Designing a nanobody against Streptomyces spore-associated protein A

The target is spore-associated protein A from Streptomyces: MAPSASAAAAGAYGCAGNQIDSYQVKTSGGAVYGNIYLYYDSSTGKNCAVNVATSAGAYGKPTFKFVMLVKCVAGTSAGSTCVQDTYIQDPTNTGVNYSQYAGPVSISAAGRCISVTGIISLSSGPTSSQAAYTGNATHCG

The starting nanobody, numbered sequentially along its chain, is: QVQLVESGGGLVQPGRSLRLSCAASGYSSVIFGMAWYRQAPGKQRELVASILSGGITDYADSVKGRFTISRDNGKNTVYLQMNSLKPEDTAVYYCNVNFENYWGQGTQVTVSS

This is the structural model for those sequences.
């Protein structure tokens, strides 16, 4: 049995399936305020994402934390801009703050690319001093 | 390349209204948020209002109830409706996409009697 670095990464934070990717949510200065974990559940065919704050990103304090999955329009190529077909995000309402993480959010995207976005702020609501990650089209299976 | 073009500024008397608009082009990533910042002479640039996908908004306390941010569906355009303008709103206003460090020329708003 060949070892697999990702074989033990089971679902967490309300996501099912196995971890298939992760993305750092950084400030412009490179400080890592959060980690987005992306899971795939082969039994349901769903992608699931969560954005978990680091201690630098105010883990344990109720601040603005945000995660979004986008299903890209048909015909999108990996690495290109993801034009939104549908999406799911957490939170969905103004004024919602979380202490630890945003998510889980799940979407079915068989045959389509997805894009992942996350924000970690040290305050309520999005600000210029927050950390953000947004990806191009990926996981196009 | 990313380009941000702000418009709609001007000189107005206190109590009047202005509507700012900003067109963003050249973006190669998902635009999940748009915002307005302002900078008065000798001061730091500050967030005025922001709007994310799904319509999540936030406002600086000094503008709540007077300013409204909105964005056009299907376009990369953001608007700021500024009502009940005060002299302290005098600044250059800049739009922003995805809270990234890209800035246009801005549009000057001057509120003076």
């Amino acid at each position: 049995m060949a070892p697999s670095a990702s074989a033990a990464a089971a679902g967490a934070y309300g996501c099912a399936g196995n971890q298939i990717d992760s993305y750092q949510v950084k400030t412009s200065g490179g400080a890592v305020y959060g980690n987005i974990y992306l899971y795939y559940d082969s039994s349901t065919g769903k992608n699931c994402a969560v954005n978990v704050a680091t201690s630098a990103g105010a883990y344990g304090k109720p601040t603005f934390k945000f995660v979004m999955l986008v299903k890209c329009v048909a015909g999108t190529s990996a690495g290109s801009t993801c034009v939104q077909d549908t999406y799911i995000q957490d939170p969905t309402n103004t004024g919602v703050n979380y202490s630890q993480y945003a998510g889980p959010v799940s979407i079915s995207a068989a045959g389509r690319c997805i894009s992942v976005t996350g924000i970690i702020s040290l305050s309520s609501g999005p600000t210029s001093s927050q950390a953000a990650y947004t990806g191009n089209a990926t996981h196009c299976g | 390349q990313v380009q941000l073009v702000e418009s709609g500024g001007g000189l107005v008397q206190p109590g009047r209204s202005l509507r700012l608009s900003c067109a963003a082009s050249g973006y190669s990533s998902v635009i999940f948020g748009m915002a307005w910042y302002r900078q008065a002479p000798g001061k730091q640039r500050e967030l005025v209002a922001s709007i994310l996908s799904g319509g999540i908004t936030d406002y600086a306390d000094s503008v709540k109830g007077r300013f409204t941010i909105s964005r056009d569906n299907g376009k990369n355009t953001v608007y700021l409706q500024m009502n009940s303008l005060k002299p302290e709103d005098t600044a250059v206003y800049y739009c922003n996409v995805n809270f990234e460090n890209y800035w246009g020329q801005g549009t000057q708003v001057t509120v003076s009697s």

All structures and binding outcomes here are computational predictions, and none has been measured.

1. What does L52D+S53T+G54F, in the binder's CDR2 loop, do to the starting design, our first reference? It is expected to hurt badly. In the reference, L52 nestles among target F64, F66, I119 and P126, the S53 backbone hydrogen-bonds to target Q89, and G54 only skims the surface. The variant cannot be placed reliably. Burying a charge among hydrophobic residues is a plausible cause, though the other mutations may contribute.

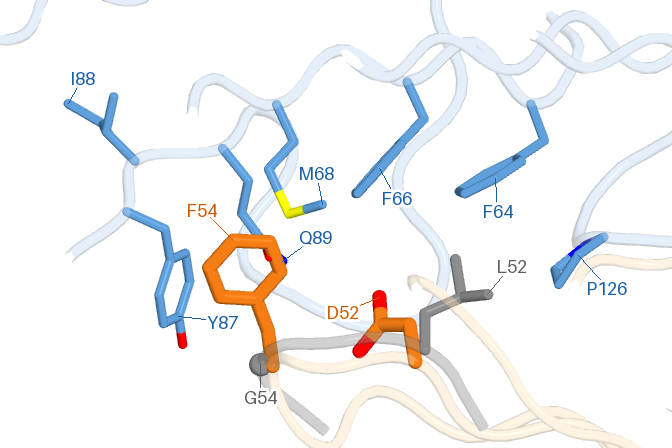
L52D and G54F are laid onto the reference pose near target F64, F66, Y87 and Q89, with old side chains gray, new ones orange and target residues blue. In every panel, a dashed line is a polar contact in that particular model; the description keeps to bonds found in a majority of the models.

2. Does it matter if F32V removes an aromatic ring from CDR1? Predicted binding is about the same, so the reference stays. F32 lies against target T117, I119 and T134. Valine keeps T117 and meets target F66 and M68, while binder F99 takes over I119, so the exchanges may cancel out.

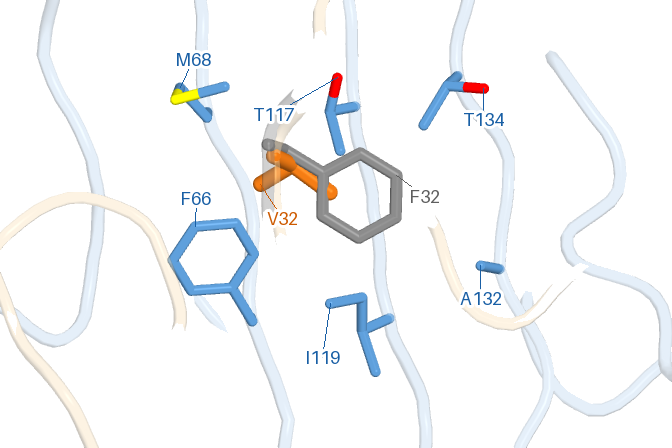
F32V is shown with target F66, M68, T117, I119 and T134.

3. What about the conservative pair S28T+L52V? This is expected to help, and it becomes the reference. Binder position 28 keeps its backbone hydrogen bond to target T81. The shorter V52 retains only target P126, while binder I56 gains target F64. These contacts do not clearly explain the gain, and neither mutation is tested alone.

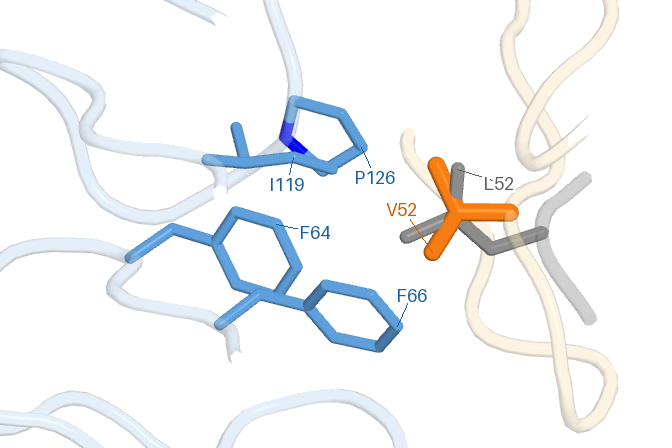
L52V is shown with target F64, F66, I119 and P126.

4. How does V30R+F32V+G55V fare? The variant is expected to be a stronger binder and is carried forward. Where V30 in CDR1 only grazes the target, arginine reaches target V70 and T134 and hydrogen-bonds to S115 and T117. V32 rests on target F66 and T117, and V55, like the glycine it replaces, makes little contact. Binder V52 now meets target F64, F66 and I119, although the S53 backbone loses its bond to target Q89. Since F32V alone is neutral, arginine's reach and polar tip offer a likely but unproven explanation.

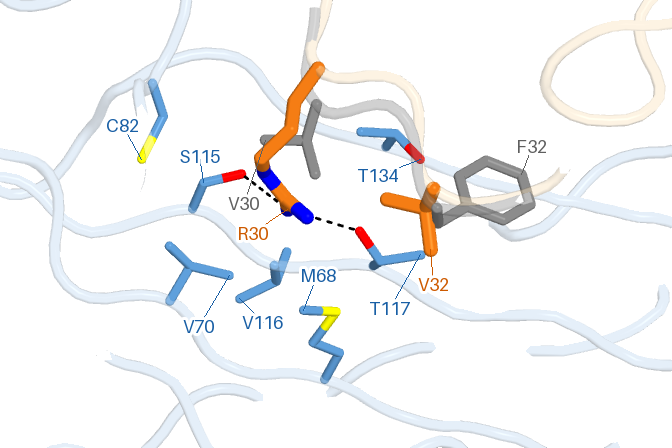
V30R and F32V are shown with target V70, S115, T117 and T134.

5. What follows from V52A+T57I in CDR2? A much weaker binder is expected, with no dependable pose. In the reference, V52 contacts target F64, F66 and I119, and the T57 backbone bonds to target T94. Alanine may be too small for that hydrophobic patch, but its effect cannot be separated from that of isoleucine.

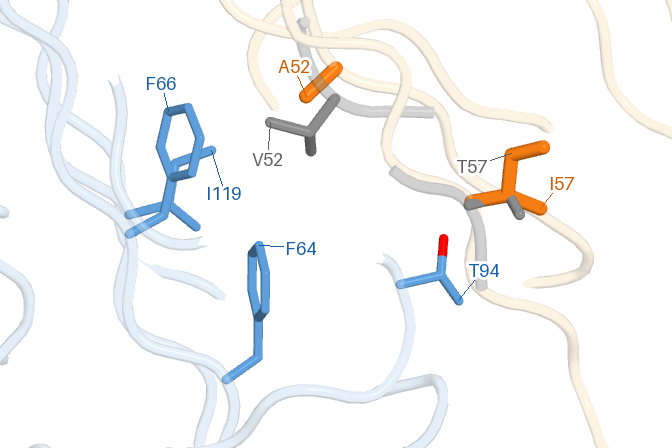
V52A+T57I is laid onto the reference pose beside target F64, F66, T94 and I119.

6. And if V32F puts the ring back? No real change in binding is expected, and the reference keeps valine. Phenylalanine trades target F66 for I119, A132 and T134 while holding T117. Binder R30 gains a hydrogen bond to target T134, but binder V52 loses target F64. As in trial 2, either hydrophobic side chain seems to serve.

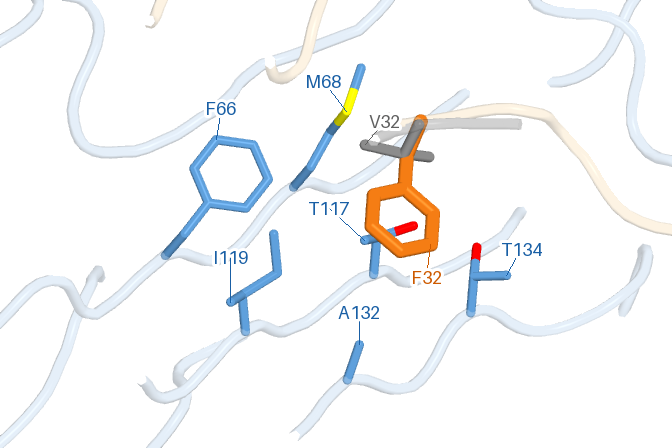
V32F is shown with target F66, T117, I119, A132 and T134.

7. What does T28Y+V55Y+T57S bring? It is expected to hurt. Y28 preserves the backbone bond to target T81, and Y55 engages far more than valine does, hydrogen-bonding with target Q89, T92 and T94. However, S57 loses threonine's backbone bond to T94, and binder I56 leaves target F66. Those losses may outweigh the new bonds, which often gain little at a surface where they merely replace bonds to water.

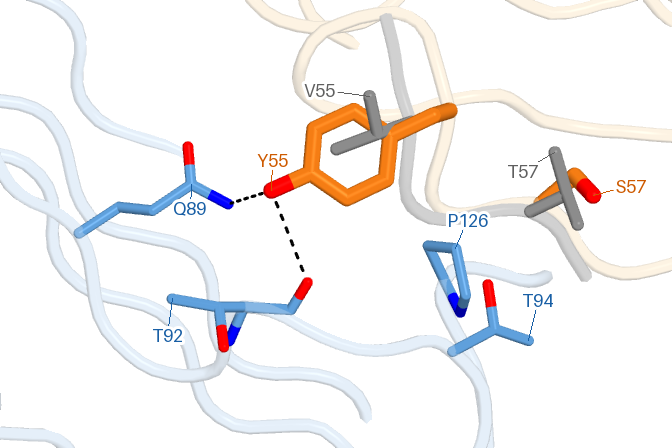
V55Y and T57S are shown with target Q89, T92, T94 and P126.

8. How about D58M+F99W+N101D, spanning CDR2 and CDR3? The variant is expected to be a weaker binder. M58 keeps target P126 but loses G125, and D101 gives up a faint contact with target S28. W99 retains target I119 and Q130, adding A132 and a hydrogen bond to the T127 backbone. Binder R30 gains target C82 but loses its bond to T117. Such mixed changes point to no single cause.

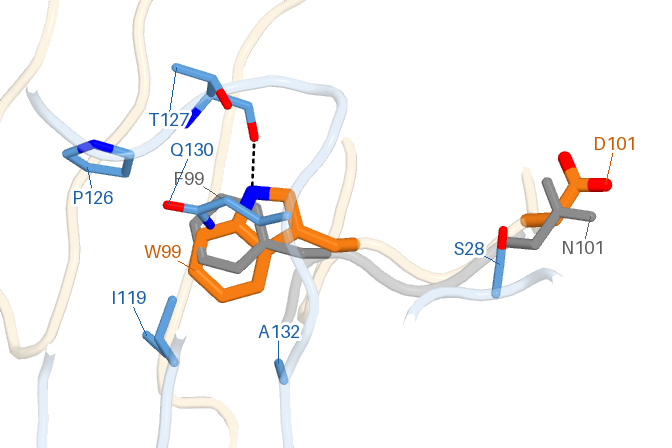
F99W and N101D are shown with target S28, I119, T127, Q130 and A132.

9. Where does R30Y+T57L+Y59L lead? It is expected to hurt severely, and the model finds no convincing placement. In the reference, R30 bonds to target S115 and T117, the T57 backbone bonds to target T94, and Y59 has no lasting contact. Tyrosine probably cannot mimic arginine's flexible, charged arm, though either leucine could also be responsible.

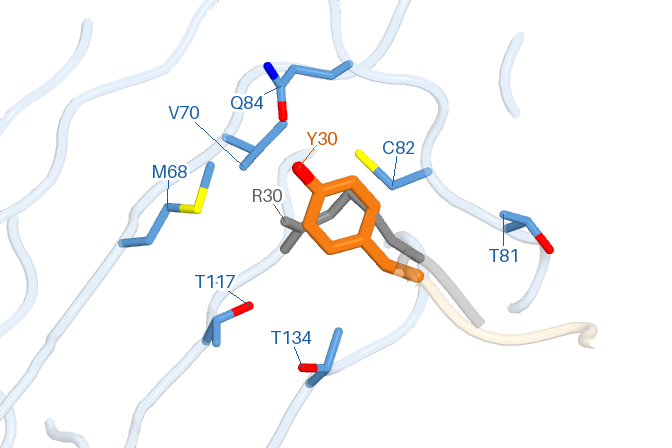
R30Y is laid onto the reference pose near target V70, C82, T117 and T134.

10. What happens with the polar pair R30T+S53N? Weaker binding is expected. Binder N53 hydrogen-bonds to target Q89, as serine does in the reference. T30, however, only brushes the surface, giving up arginine's packing against target V70 and T134 and its bonds to S115 and T117. Lost reach at position 30 is the likelier cause.

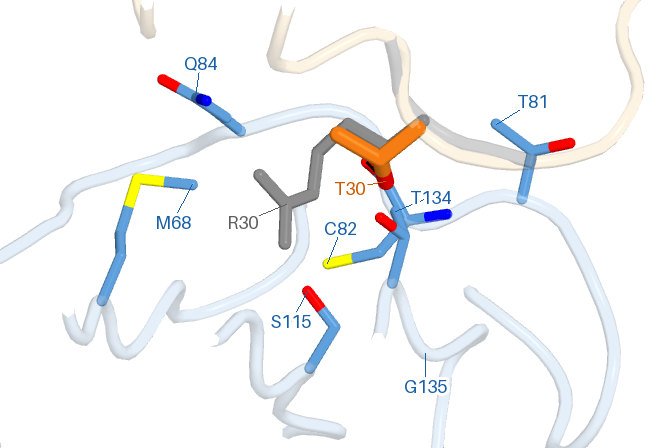
R30T is shown with target C82, S115, T134 and G135.

11. What does G33A, which adds a methyl group in CDR1, do? It is expected to help greatly, and it joins the reference. Glycine has no persistent contact, and alanine only grazes target I119. Elsewhere, binder R30 gains target C82 and a hydrogen bond to Q84 while losing its bond to T117. Binder framework residue L47 meets target Q130, and binder D58 leaves target G125 and P126. Alanine's own contact seems too slight to explain the gain, so it may act by restricting the backbone and settling the loop.

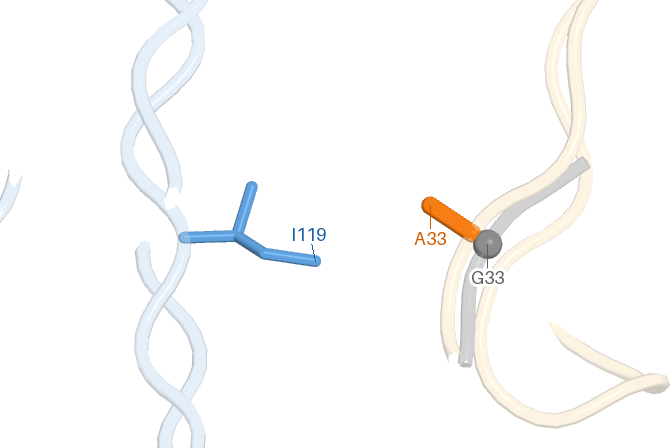
G33A is shown beside target I119.

12. How does the interface take the charges of S29R+I56E? The variant is expected to be a far weaker binder. R29 leans on target T134, which serine hardly reaches, but E56 abandons target F64, F66, P91 and T92 for T94. The nanobody shifts, parting its R30 from target C82, its L47 from target Q130 and its S53 from target Q89. A carboxylate probably suits the aromatic patch poorly, although S29R may share the blame.

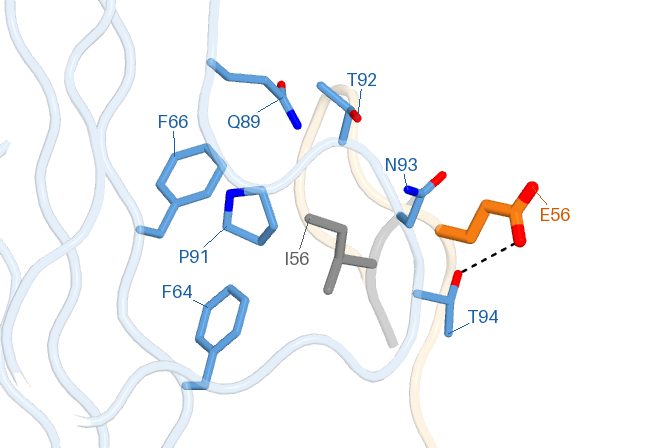
I56E is shown with target F64, F66, P91, T92 and T94.

13. What should we expect of R30Q+S53L+N98F, which changes every CDR? It is expected to hurt heavily, and no trustworthy pose emerges. In the reference, R30 bonds to target Q84 and the C82 backbone, S53 touches target F66 and bonds to Q89, and N98 sits lightly by target A132 and T134. Glutamine's shorter reach, leucine's lack of a hydroxyl and phenylalanine's bulk could each contribute.

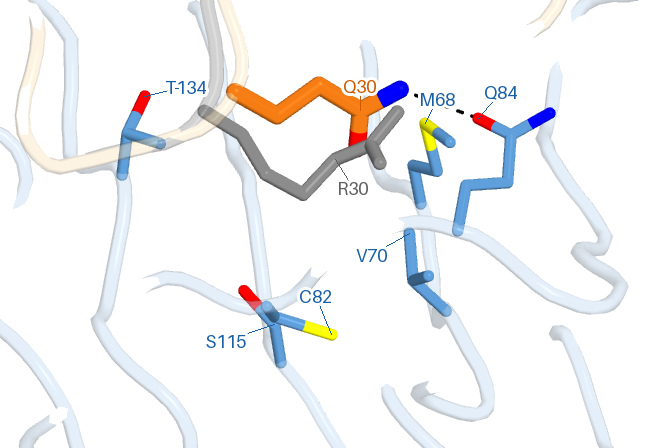
R30Q is shown with target V70, C82 and Q84.

14. Which way does R30I+T57K move the prediction? It is expected to give a weaker binder. K57 keeps the backbone bond to target T94. I30 still touches target V70 but lacks arginine's bonds to C82 and Q84, and binder L47 loses target Q130. New contacts with target M68, G125 and T134 apparently do not compensate, which suggests that position 30 needs more than hydrophobic packing.

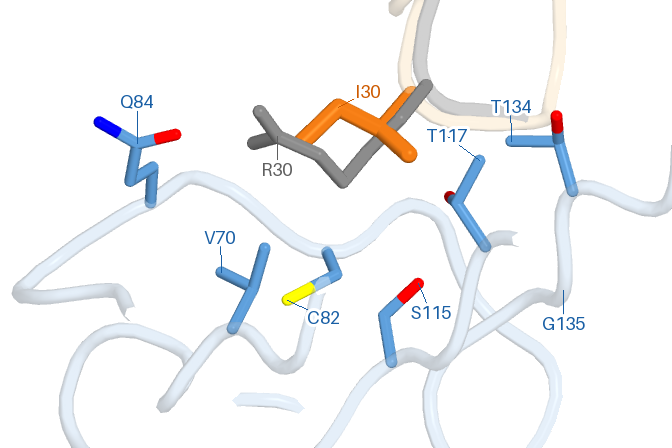
R30I is shown with target V70, C82, Q84 and T134.

15. What comes of Y59P+N98S, in CDR2 and CDR3? Much weaker binding is expected. Both positions have only glancing contacts, 59 moving from target S124 to P126 and 98 staying near target A132. Yet the nanobody repositions: its L47 loses target Q130, its F99 loses target I119, and its V55 backbone no longer bonds to target T94. Proline may distort the backbone supporting CDR2, although its effect is not isolated.

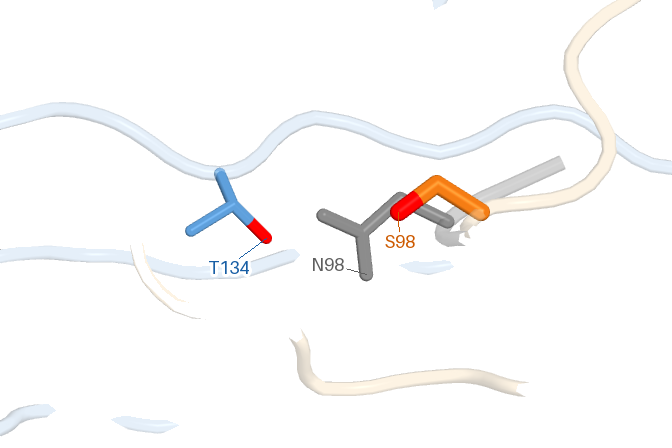
N98S is shown beside target T134.

The best design is the reference from trial 11, carrying S28T+V30R+F32V+G33A+L52V+G55V, and it is expected to be a far stronger binder than the start: QVQLVESGGGLVQPGRSLRLSCAASGYTSRIVAMAWYRQAPGKQRELVASIVSGVITDYADSVKGRFTISRDNGKNTVYLQMNSLKPEDTAVYYCNVNFENYWGQGTQVTVSS

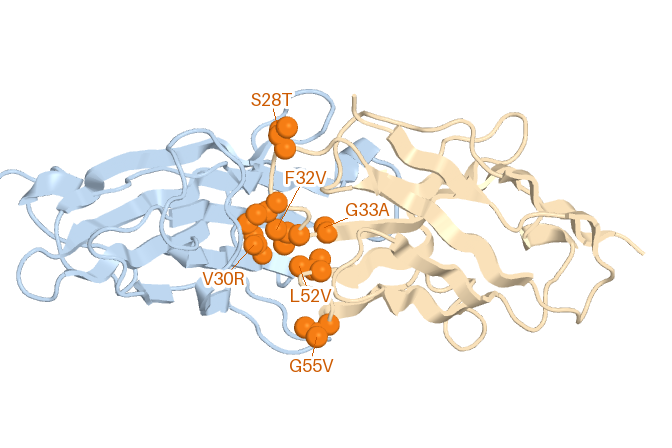
The final complex is shown with the target pale blue, the binder pale orange and the side chains that differ from the start as orange spheres.

So what does this target want? In the confidently modelled final interface, binder V52 and I56 cover target F64 and F66, helped by V32 on F66, while binder F99 lies against target I119 and Q130. The predictions favor hydrophobic side chains here, with valine or phenylalanine about equally acceptable at 32. They also favor arginine at binder position 30, reaching target V70, C82 and Q84, and alanine at 33, the only gain traced to a single mutation. Binder S53 hydrogen-bonds to target Q89, and backbone bonds tie binder T28 to target T81, binder V55 and T57 to target T94, and binder L47 to target S124 and G125.

The predictions disfavor acidic residues at binder positions 52 and 56, alanine at 52, proline at 59 and the replacements tried for R30 and T57, though each of these warnings rests on mutations made in combination.